Reading the interface between a minibinder and an Enterococcus thioredoxin family protein

The surface our binder covers has two parts: a lysine-bearing loop with exposed isoleucine and proline side chains, and a neighbouring helix that mixes polar and hydrophobic groups. It belongs to a thioredoxin family protein from Enterococcus. All the structures and effects described here are model predictions, untested by experiment.

The target sequence is MKETSISVSEHQKKIPVNKKIAEAYKENTKNFIQINPENLKNIVKEKRNKDIFVYFGRLSCPYCRNFVSLLTKDKLSNFDIYYIDTEDTDENLQIKKERTEYEIDSVPSFIKITKNTFIKFNIEDGNFSNFFGI

The starting minibinder, 88 residues long, is QSLQELAFRLLKNSKGSAEAFAEAFEKEAKGMGITALMFFRFNMLEIKLAYNDDEDDDDFDEDFSEEQLEEMYEAVSEVLKKRIEKLQ

Modelled complex:
Amino acid sequence: MKETSISVSEHQKKIPVNKKIAEAYKENTKNFIQINPENLKNIVKEKRNKDIFVYFGRLSCPYCRNFVSLLTKDKLSNFDIYYIDTEDTDENLQIKKERTEYEIDSVPSFIKITKNTFIKFNIEDGNFSNFFGI
Amino acid sequence: QSLQELAFRLLKNSKGSAEAFAEAFEKEAKGMGITALMFFRFNMLEIKLAYNDDEDDDDFDEDFSEEQLEEMYEAVSEVLKKRIEKLQ
Repeated sequence: MKETSISVSEHQKKIPVNKKIAEAYKENTKNFIQINPENLKNIVKEKRNKDIFVYFGRLSCPYCRNFVSLLTKDKLSNFDIYYIDTEDTDENLQIKKERTEYEIDSVPSFIKITKNTFIKFNIEDGNFSNFFGI
Repeated sequence: QSLQELAFRLLKNSKGSAEAFAEAFEKEAKGMGITALMFFRFNMLEIKLAYNDDEDDDDFDEDFSEEQLEEMYEAVSEVLKKRIEKLQ
């Protein structure tokens, strides 16, 4: 029995998301390749011998906004970072299924999909070099 | 409890004084690591951005000017800067 409460909607409203905050998030994610779950499944099939980096997040999440603001463009310009926007999770059953498949219990989540498994980036660790293999 | 809740509590208790805010933050910062300080500074940046909106600021205390919030943001930034300098 999964009893994770549905009263989730109140914790994210202390700082309103205005135009300037939304523009900053858009700027910080502009080089990410936004995809849907069907795209991700095709990419995994096509790139079996390469690591695939996927960010799950949404504008309305302050931790997500903080996370993308900390990424450095110089280190990331050499990697394709795919982005699954979770803002509409309730309206998209495929997003819910993909989050379950990769154990995305919360956002932000950043994962590396390899040939045989996937590895979650430990955001509290903040060590992107090890995660990206740099 | 959360760093965002802490930011709003310190703002409320400062009653418009950036100096009171900075003093209270200095005490709280002693229990924060670098990652928490960075996220707290990010919260202060977003609060400052929210006050810059032309829309009604429905959830914010109207007693703070943009200049006061800037001073508070700078105080947090200075604490983080000093903490990073100690780690070199």

The binder's first helix sets Gln4 and Phe8 against the target loop. Its third helix lays Phe39 and Phe42 on the target helix, while Glu46 reaches both parts. Each round mutates the baseline, meaning the best design so far.

Round 1 combines p.Gly33Ser, p.Phe42Tyr and p.Asn52Glu. Gly33, in a loop, has no lasting target contact; on the third helix, Phe42 rests on target Arg65 and Asn66, and Asn52 grazes target Lys20. According to the prediction, the mutations make the binder worse at holding the target. No reliable bound arrangement emerges, so contacts cannot explain the loss, and the baseline stays.

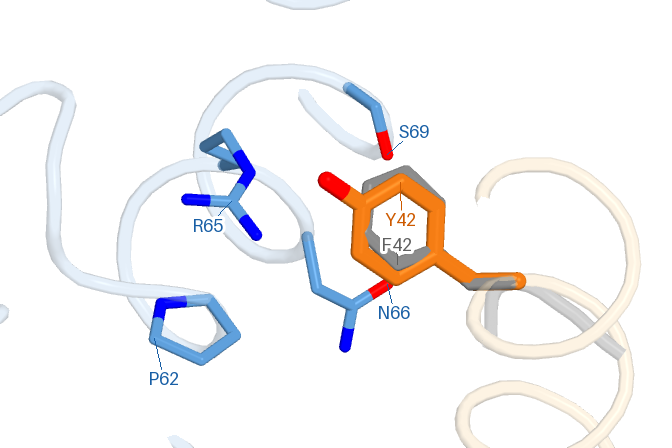
The p.Phe42Tyr site, with the old side chain gray, the new one orange, and target Pro62, Arg65, Asn66 and Ser69 blue. Throughout, dashed lines are the polar contacts of just the one model drawn; the description keeps to bonds found in a majority of the models.

Round 2 pairs p.Phe8Gln with p.Glu46Leu. Phe8 lies against target Lys14 and Ile15, while Glu46 touches target Ile15 and Ile21 and forms a salt bridge with target Arg65. This form is predicted to perform worse than the baseline and is dropped. Its placement is uncertain, but losing either an aromatic ring or a charge pair could be costly.

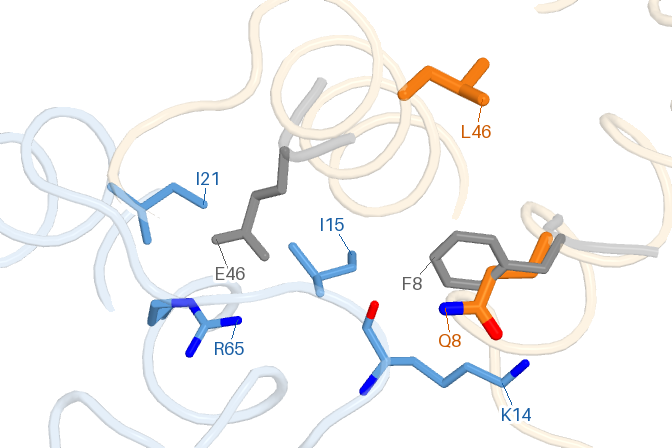
Mutations p.Glu46Leu and p.Phe8Gln beside target Lys14, Ile15, Ile21 and Arg65.

Round 3 makes p.Phe8Glu, p.Phe39Met and p.Glu46Leu, changing the same two residues plus the ring that meets target Pro62, Tyr63 and Asn66. The binder is expected to bind far less avidly than the baseline, which stands. It cannot be placed reliably; perhaps it gives up too much on both parts of the surface at once.

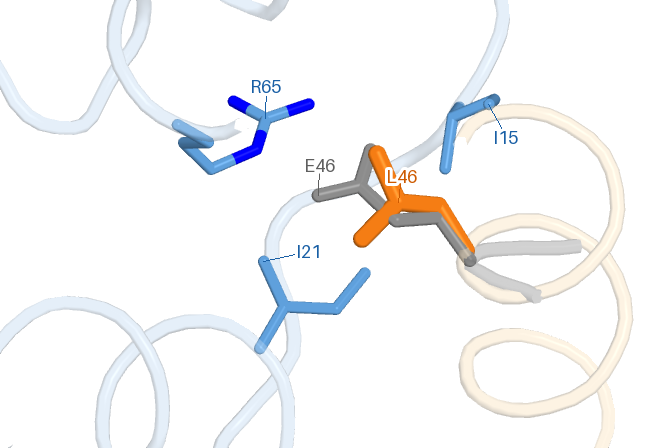
Mutation p.Glu46Leu near target Ile15, Ile21 and Arg65.

Round 4 introduces p.Gln4Glu and p.Leu45Phe. Gln4 leans on target Ile15 and hydrogen-bonds to its backbone; Leu45, on the third helix, has no regular partner. Predicted binding is greatly improved, and this becomes the baseline. Glu4 keeps both interactions and adds contact with target Lys14, whose positive charge may suit it. Elsewhere, Phe8 reaches target Gln12, Leu49 meets target Lys20, and Asp53 trades packing against target Asn18 for a salt bridge to that lysine. Phe45 makes no stable contact, though the two mutations' contributions cannot be separated.

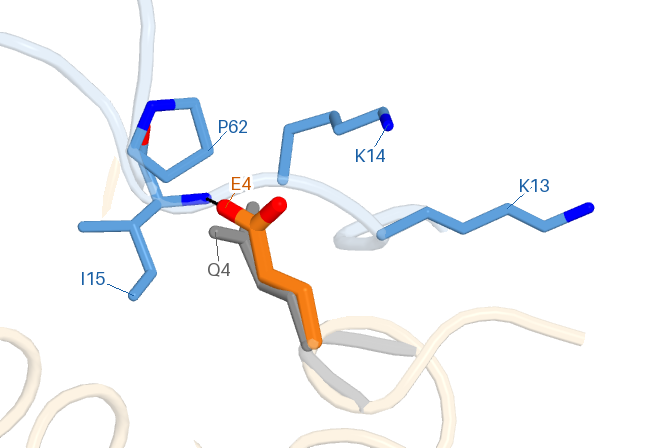
Mutation p.Gln4Glu with target Lys13, Lys14, Ile15 and Pro62.

Round 5 tries p.Phe8Met, p.Phe42Gly and p.Asp59Trp. Phe8 now spans target Gln12 through Ile15, Phe42 covers target Arg65 and Asn66, and loop residue Asp59 skims target Val8, Gln12 and Pro16. With these mutations the binder is expected to bind far less tightly, so none is kept. No dependable complex results. Two contacting rings are gone, and flexible glycine may also weaken the helix.

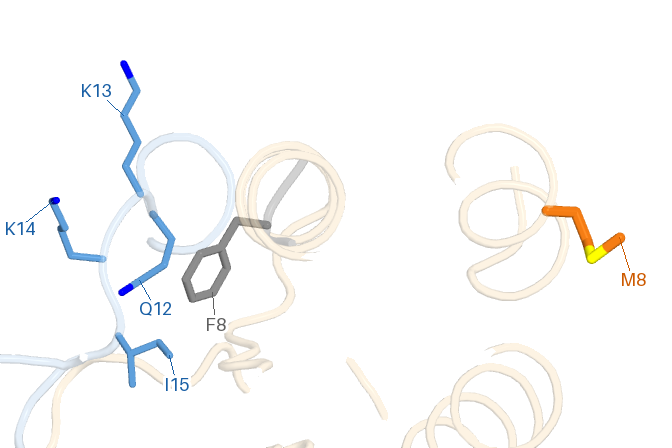
Mutation p.Phe8Met alongside target Gln12, Lys13, Lys14 and Ile15.

Round 6 tests p.Phe39Val and p.Asp59Asn. Phe39 sits against target Pro62, Tyr63 and Asn66, while Asp59 only brushes the target loop. The computed verdict is destabilizing for binding, and the baseline holds. The binder shifts: Val39 retains only target Tyr63, Leu49 leaves target Lys20, and the Asn59 backbone hydrogen-bonds to target Lys13. Valine is plausibly too short to cover what the ring does.

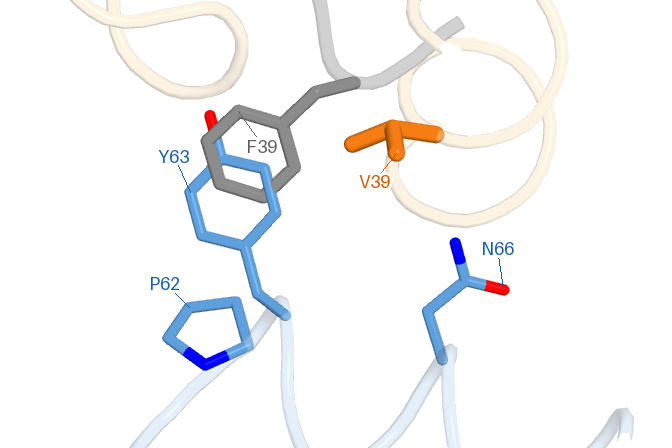
Mutation p.Phe39Val facing target Pro62, Tyr63 and Asn66.

Round 7 makes p.Ala50Ser alone, at a third-helix residue whose backbone hydrogen-bonds to target Asn18. The prediction is a binder far worse at holding the target, so alanine stays. There is no trustworthy arrangement to inspect, but the site may be too snug for an added hydroxyl, which also needs a partner if buried.

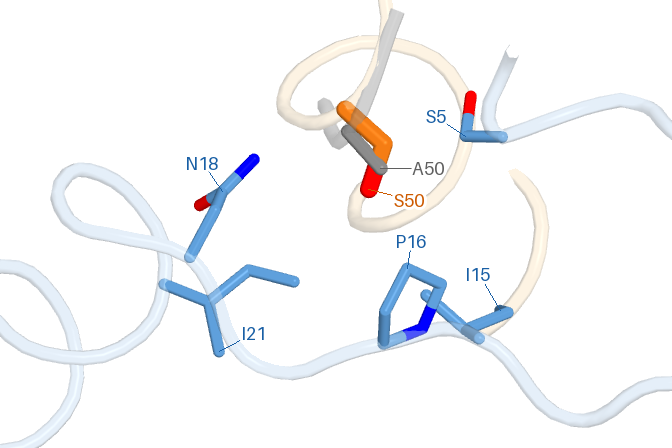
Mutation p.Ala50Ser among target Ile15, Pro16, Asn18 and Ile21.

Round 8 makes p.Phe42Asn, replacing the ring over target Arg65 and Asn66. This form is predicted to perform better than the baseline and replaces it. Asn42 both touches and hydrogen-bonds to target Asn66, suggesting that a polar group suits this polar patch. The binder also shifts, bringing Leu3 onto target Tyr63 with a backbone hydrogen bond and Glu4 onto target Pro62. Phe39 leaves that proline, and Asp53 loses its salt bridge.

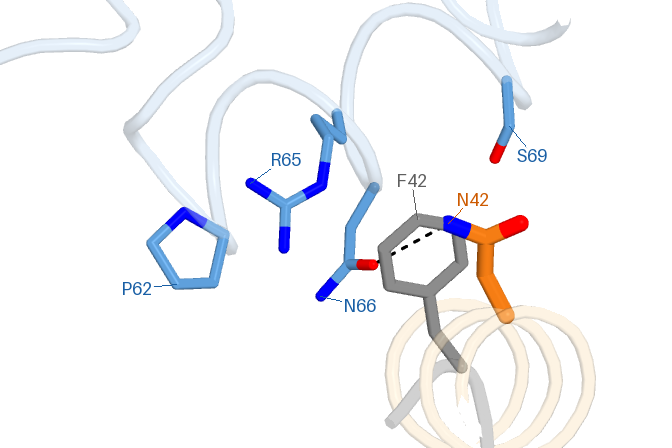
Mutation p.Phe42Asn beside target Pro62, Arg65, Asn66 and Ser69.

Round 9 combines p.Phe8Ala, p.Glu46Leu and p.Phe60Leu. Phe8 covers target Lys13 through Ile15, Glu46 still pairs with target Arg65, and loop residue Phe60 now has no persistent contact. By prediction, this binder should bind far less avidly, and it is discarded. Its position is unresolved. Every variant with Leu46 also lacks Phe8, so we cannot divide the blame.

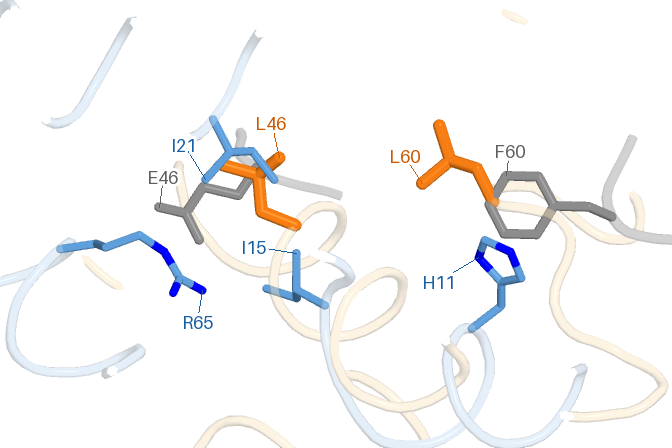
Mutations p.Glu46Leu and p.Phe60Leu with target His11, Ile15, Ile21 and Arg65.

Round 10 brings p.Asn43Thr, p.Asp59Tyr and p.Phe64Tyr. Asn43, on the third helix, touches target Ile15 and hydrogen-bonds to target Asn66; neither loop residue has a steady partner. Computed binding improves, and all three enter the baseline. In a shifted arrangement, Thr43 keeps the hydrogen bond, while Tyr59 lies on target Pro16 and bonds through its backbone to target Lys13. Tyr64 remains unengaged. Aromatic rings stack well on proline, a plausible explanation, although no variant isolates it.

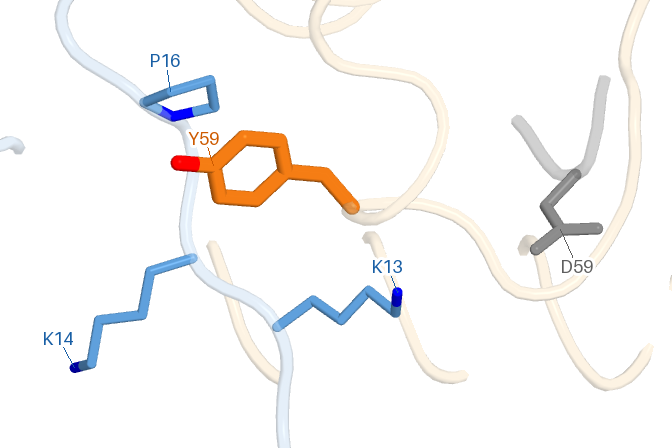
Mutation p.Asp59Tyr near target Lys13, Lys14 and Pro16.

Round 11 pairs p.Phe8Tyr with p.Asp58Glu. Phe8 lies along target Lys13, Lys14 and Ile15, whereas loop residue Asp58 has no settled contact. The binder is expected to bind far less tightly, and the baseline stays. No convincing complex is found. Position 8 may not tolerate even an extra hydroxyl, though the loop mutation could contribute.

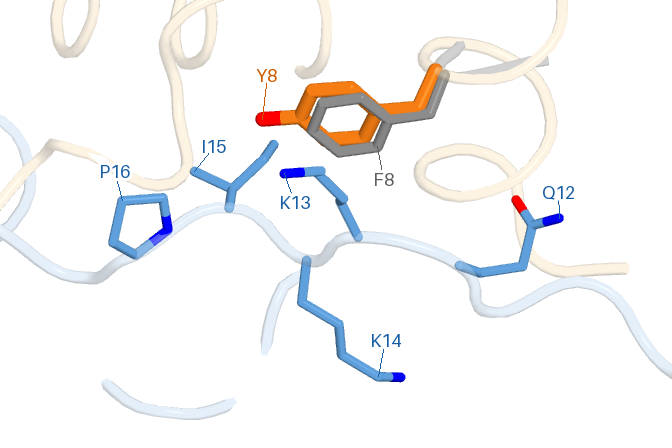
Mutation p.Phe8Tyr against target Gln12 through Pro16.

Round 12 tests p.Thr43Phe, replacing a residue that hydrogen-bonds to target Asn66. The modelled verdict is strongly destabilizing for binding, so threonine remains. The new contacts are unknown, but asparagine and threonine are both compact and polar, whereas phenylalanine cannot make their side-chain hydrogen bonds and probably crowds the interface.

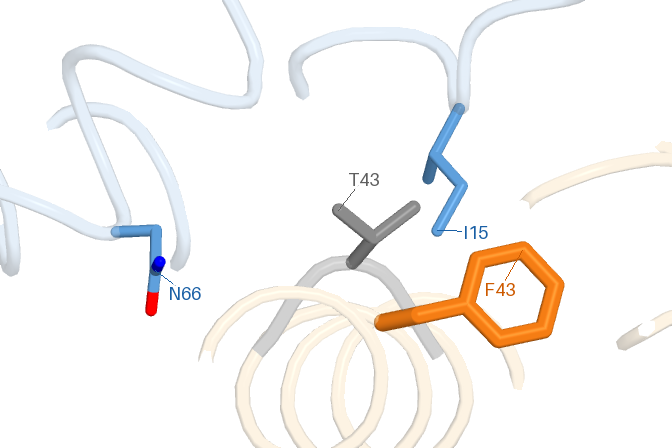
Mutation p.Thr43Phe with target Ile15 and Asn66.

Round 13 applies p.Asn52Glu alone, where asparagine lightly touches target Lys20. According to the prediction, the binder is about as good at holding the target as before, and the mutation is not kept. Glu52 forms a salt bridge with that lysine, and Asn42 gains contact with target Ser69. An exposed charge pair may add little because water already satisfies both partners.

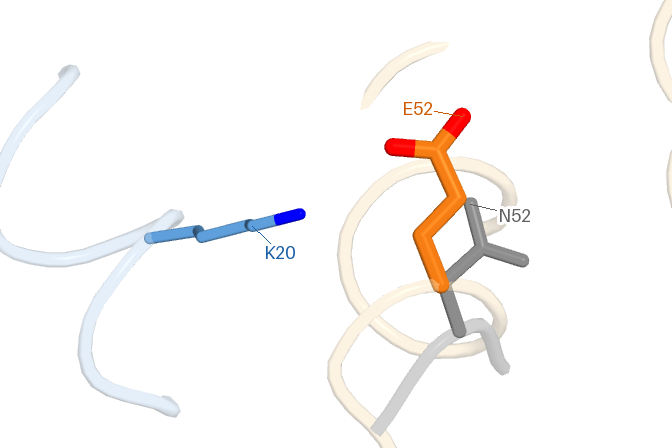
Mutation p.Asn52Glu next to target Lys20.

Round 14 makes p.Met38Leu, p.Ile47Tyr and p.Ala50Thr, at third-helix residues touching target Leu70, Ile15 and Pro16, respectively. This form is predicted to perform far worse than the baseline and is set aside. The binder sits differently: Leu38 meets target Asn66, Leu70 and Ile123, Thr50 moves to target Asn18 and Ile21, and Tyr47 has no lasting contact. Extra bulk at 47 and 50 may dislodge the helix from its seat on the target loop.

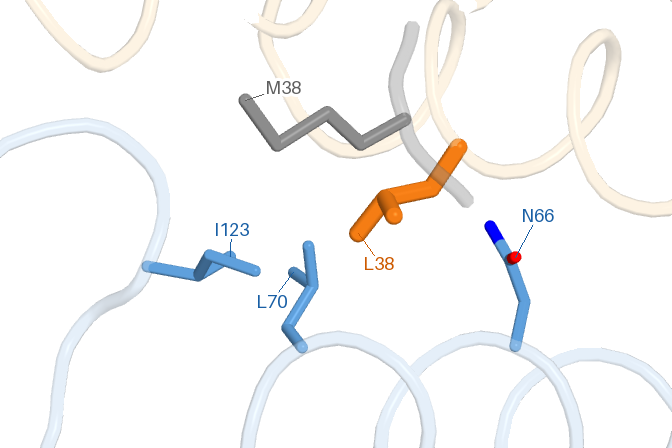
Mutation p.Met38Leu among target Asn66, Leu70 and Ile123.

Round 15 tries p.Glu5Asp and p.Asn42Tyr. Glu5, on the first helix, grazes target Gln12, and Asn42 hydrogen-bonds to target Asn66. This binder is expected to bind about as avidly as the baseline, which is retained. Asp5 brushes target Lys13, Tyr42 spreads over target Arg65, Asn66 and Ser69, and the Phe39 backbone bonds to target Asn66. Broader contact may offset the lost asparagine bond. With round 13, this casts suspicion on p.Gly33Ser in round 1, although the baselines differ.

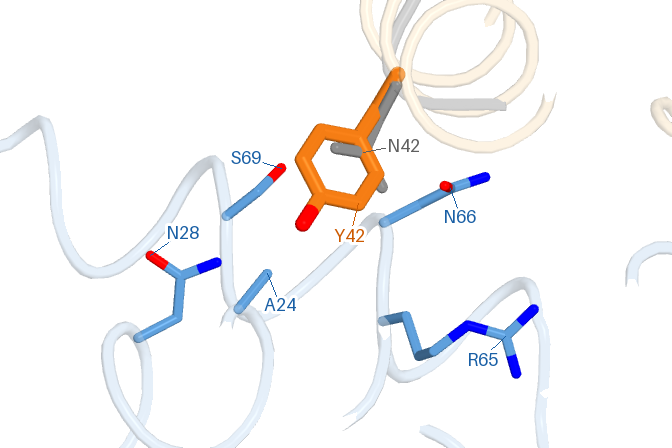
Mutation p.Asn42Tyr beside target Arg65, Asn66 and Ser69.

Round 16 pairs p.Phe39Tyr with p.Ala50His. Phe39 now nestles among target Asn66, Phe67, Leu70 and Ile123, and Ala50 rests on target Pro16. Predicted binding is greatly weakened, and neither mutation is kept. No reliable placement emerges. A hydroxyl may be unwelcome in the largely hydrophobic patch, and histidine, like serine and threonine, may overfill position 50.

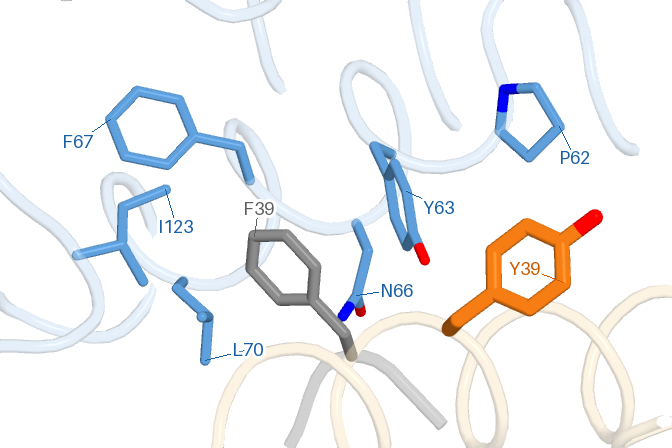
Mutation p.Phe39Tyr with target Asn66, Phe67, Leu70 and Ile123.

The best design is therefore that of round 10, predicted to bind far better than the start. It carries p.Gln4Glu, p.Phe42Asn, p.Asn43Thr, p.Leu45Phe, p.Asp59Tyr and p.Phe64Tyr.

Its sequence is QSLEELAFRLLKNSKGSAEAFAEAFEKEAKGMGITALMFFRNTMFEIKLAYNDDEDDDYFDEDYSEEQLEEMYEAVSEVLKKRIEKLQ

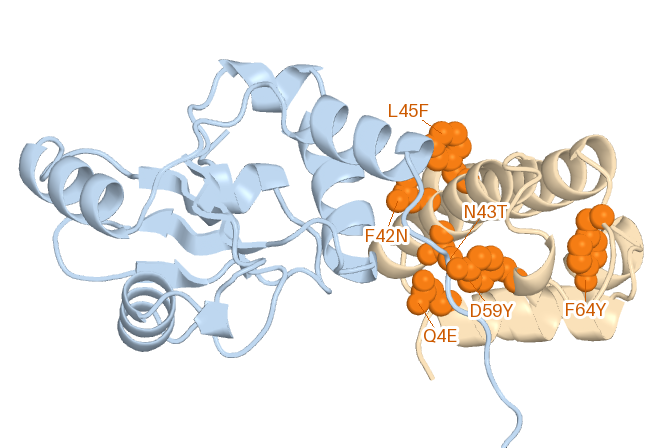
The whole final complex, target pale blue and binder pale orange, with side chains that differ from the start as orange spheres.

Along the target loop, the predictions favor a binder with glutamate at 4, phenylalanine at 8 and isoleucine at 47 around target Ile15, plus a small alanine at 50 and an aromatic tyrosine at 59 against target Pro16. Along the target helix, they favor hydrophobic methionine and phenylalanine at 38 and 39, an acid at 46 to pair with target Arg65, and compact hydrogen-bonding residues at 42 and 43 facing target Asn66, though 42 also accepts tyrosine.

They argue most directly against serine at 50 and a bulky ring at 43, each tested alone. Replacing binder Phe8, Phe39 or Glu46 also looks unwise, on the less certain evidence of combined mutations, and an added salt bridge at position 52 brings no clear predicted gain.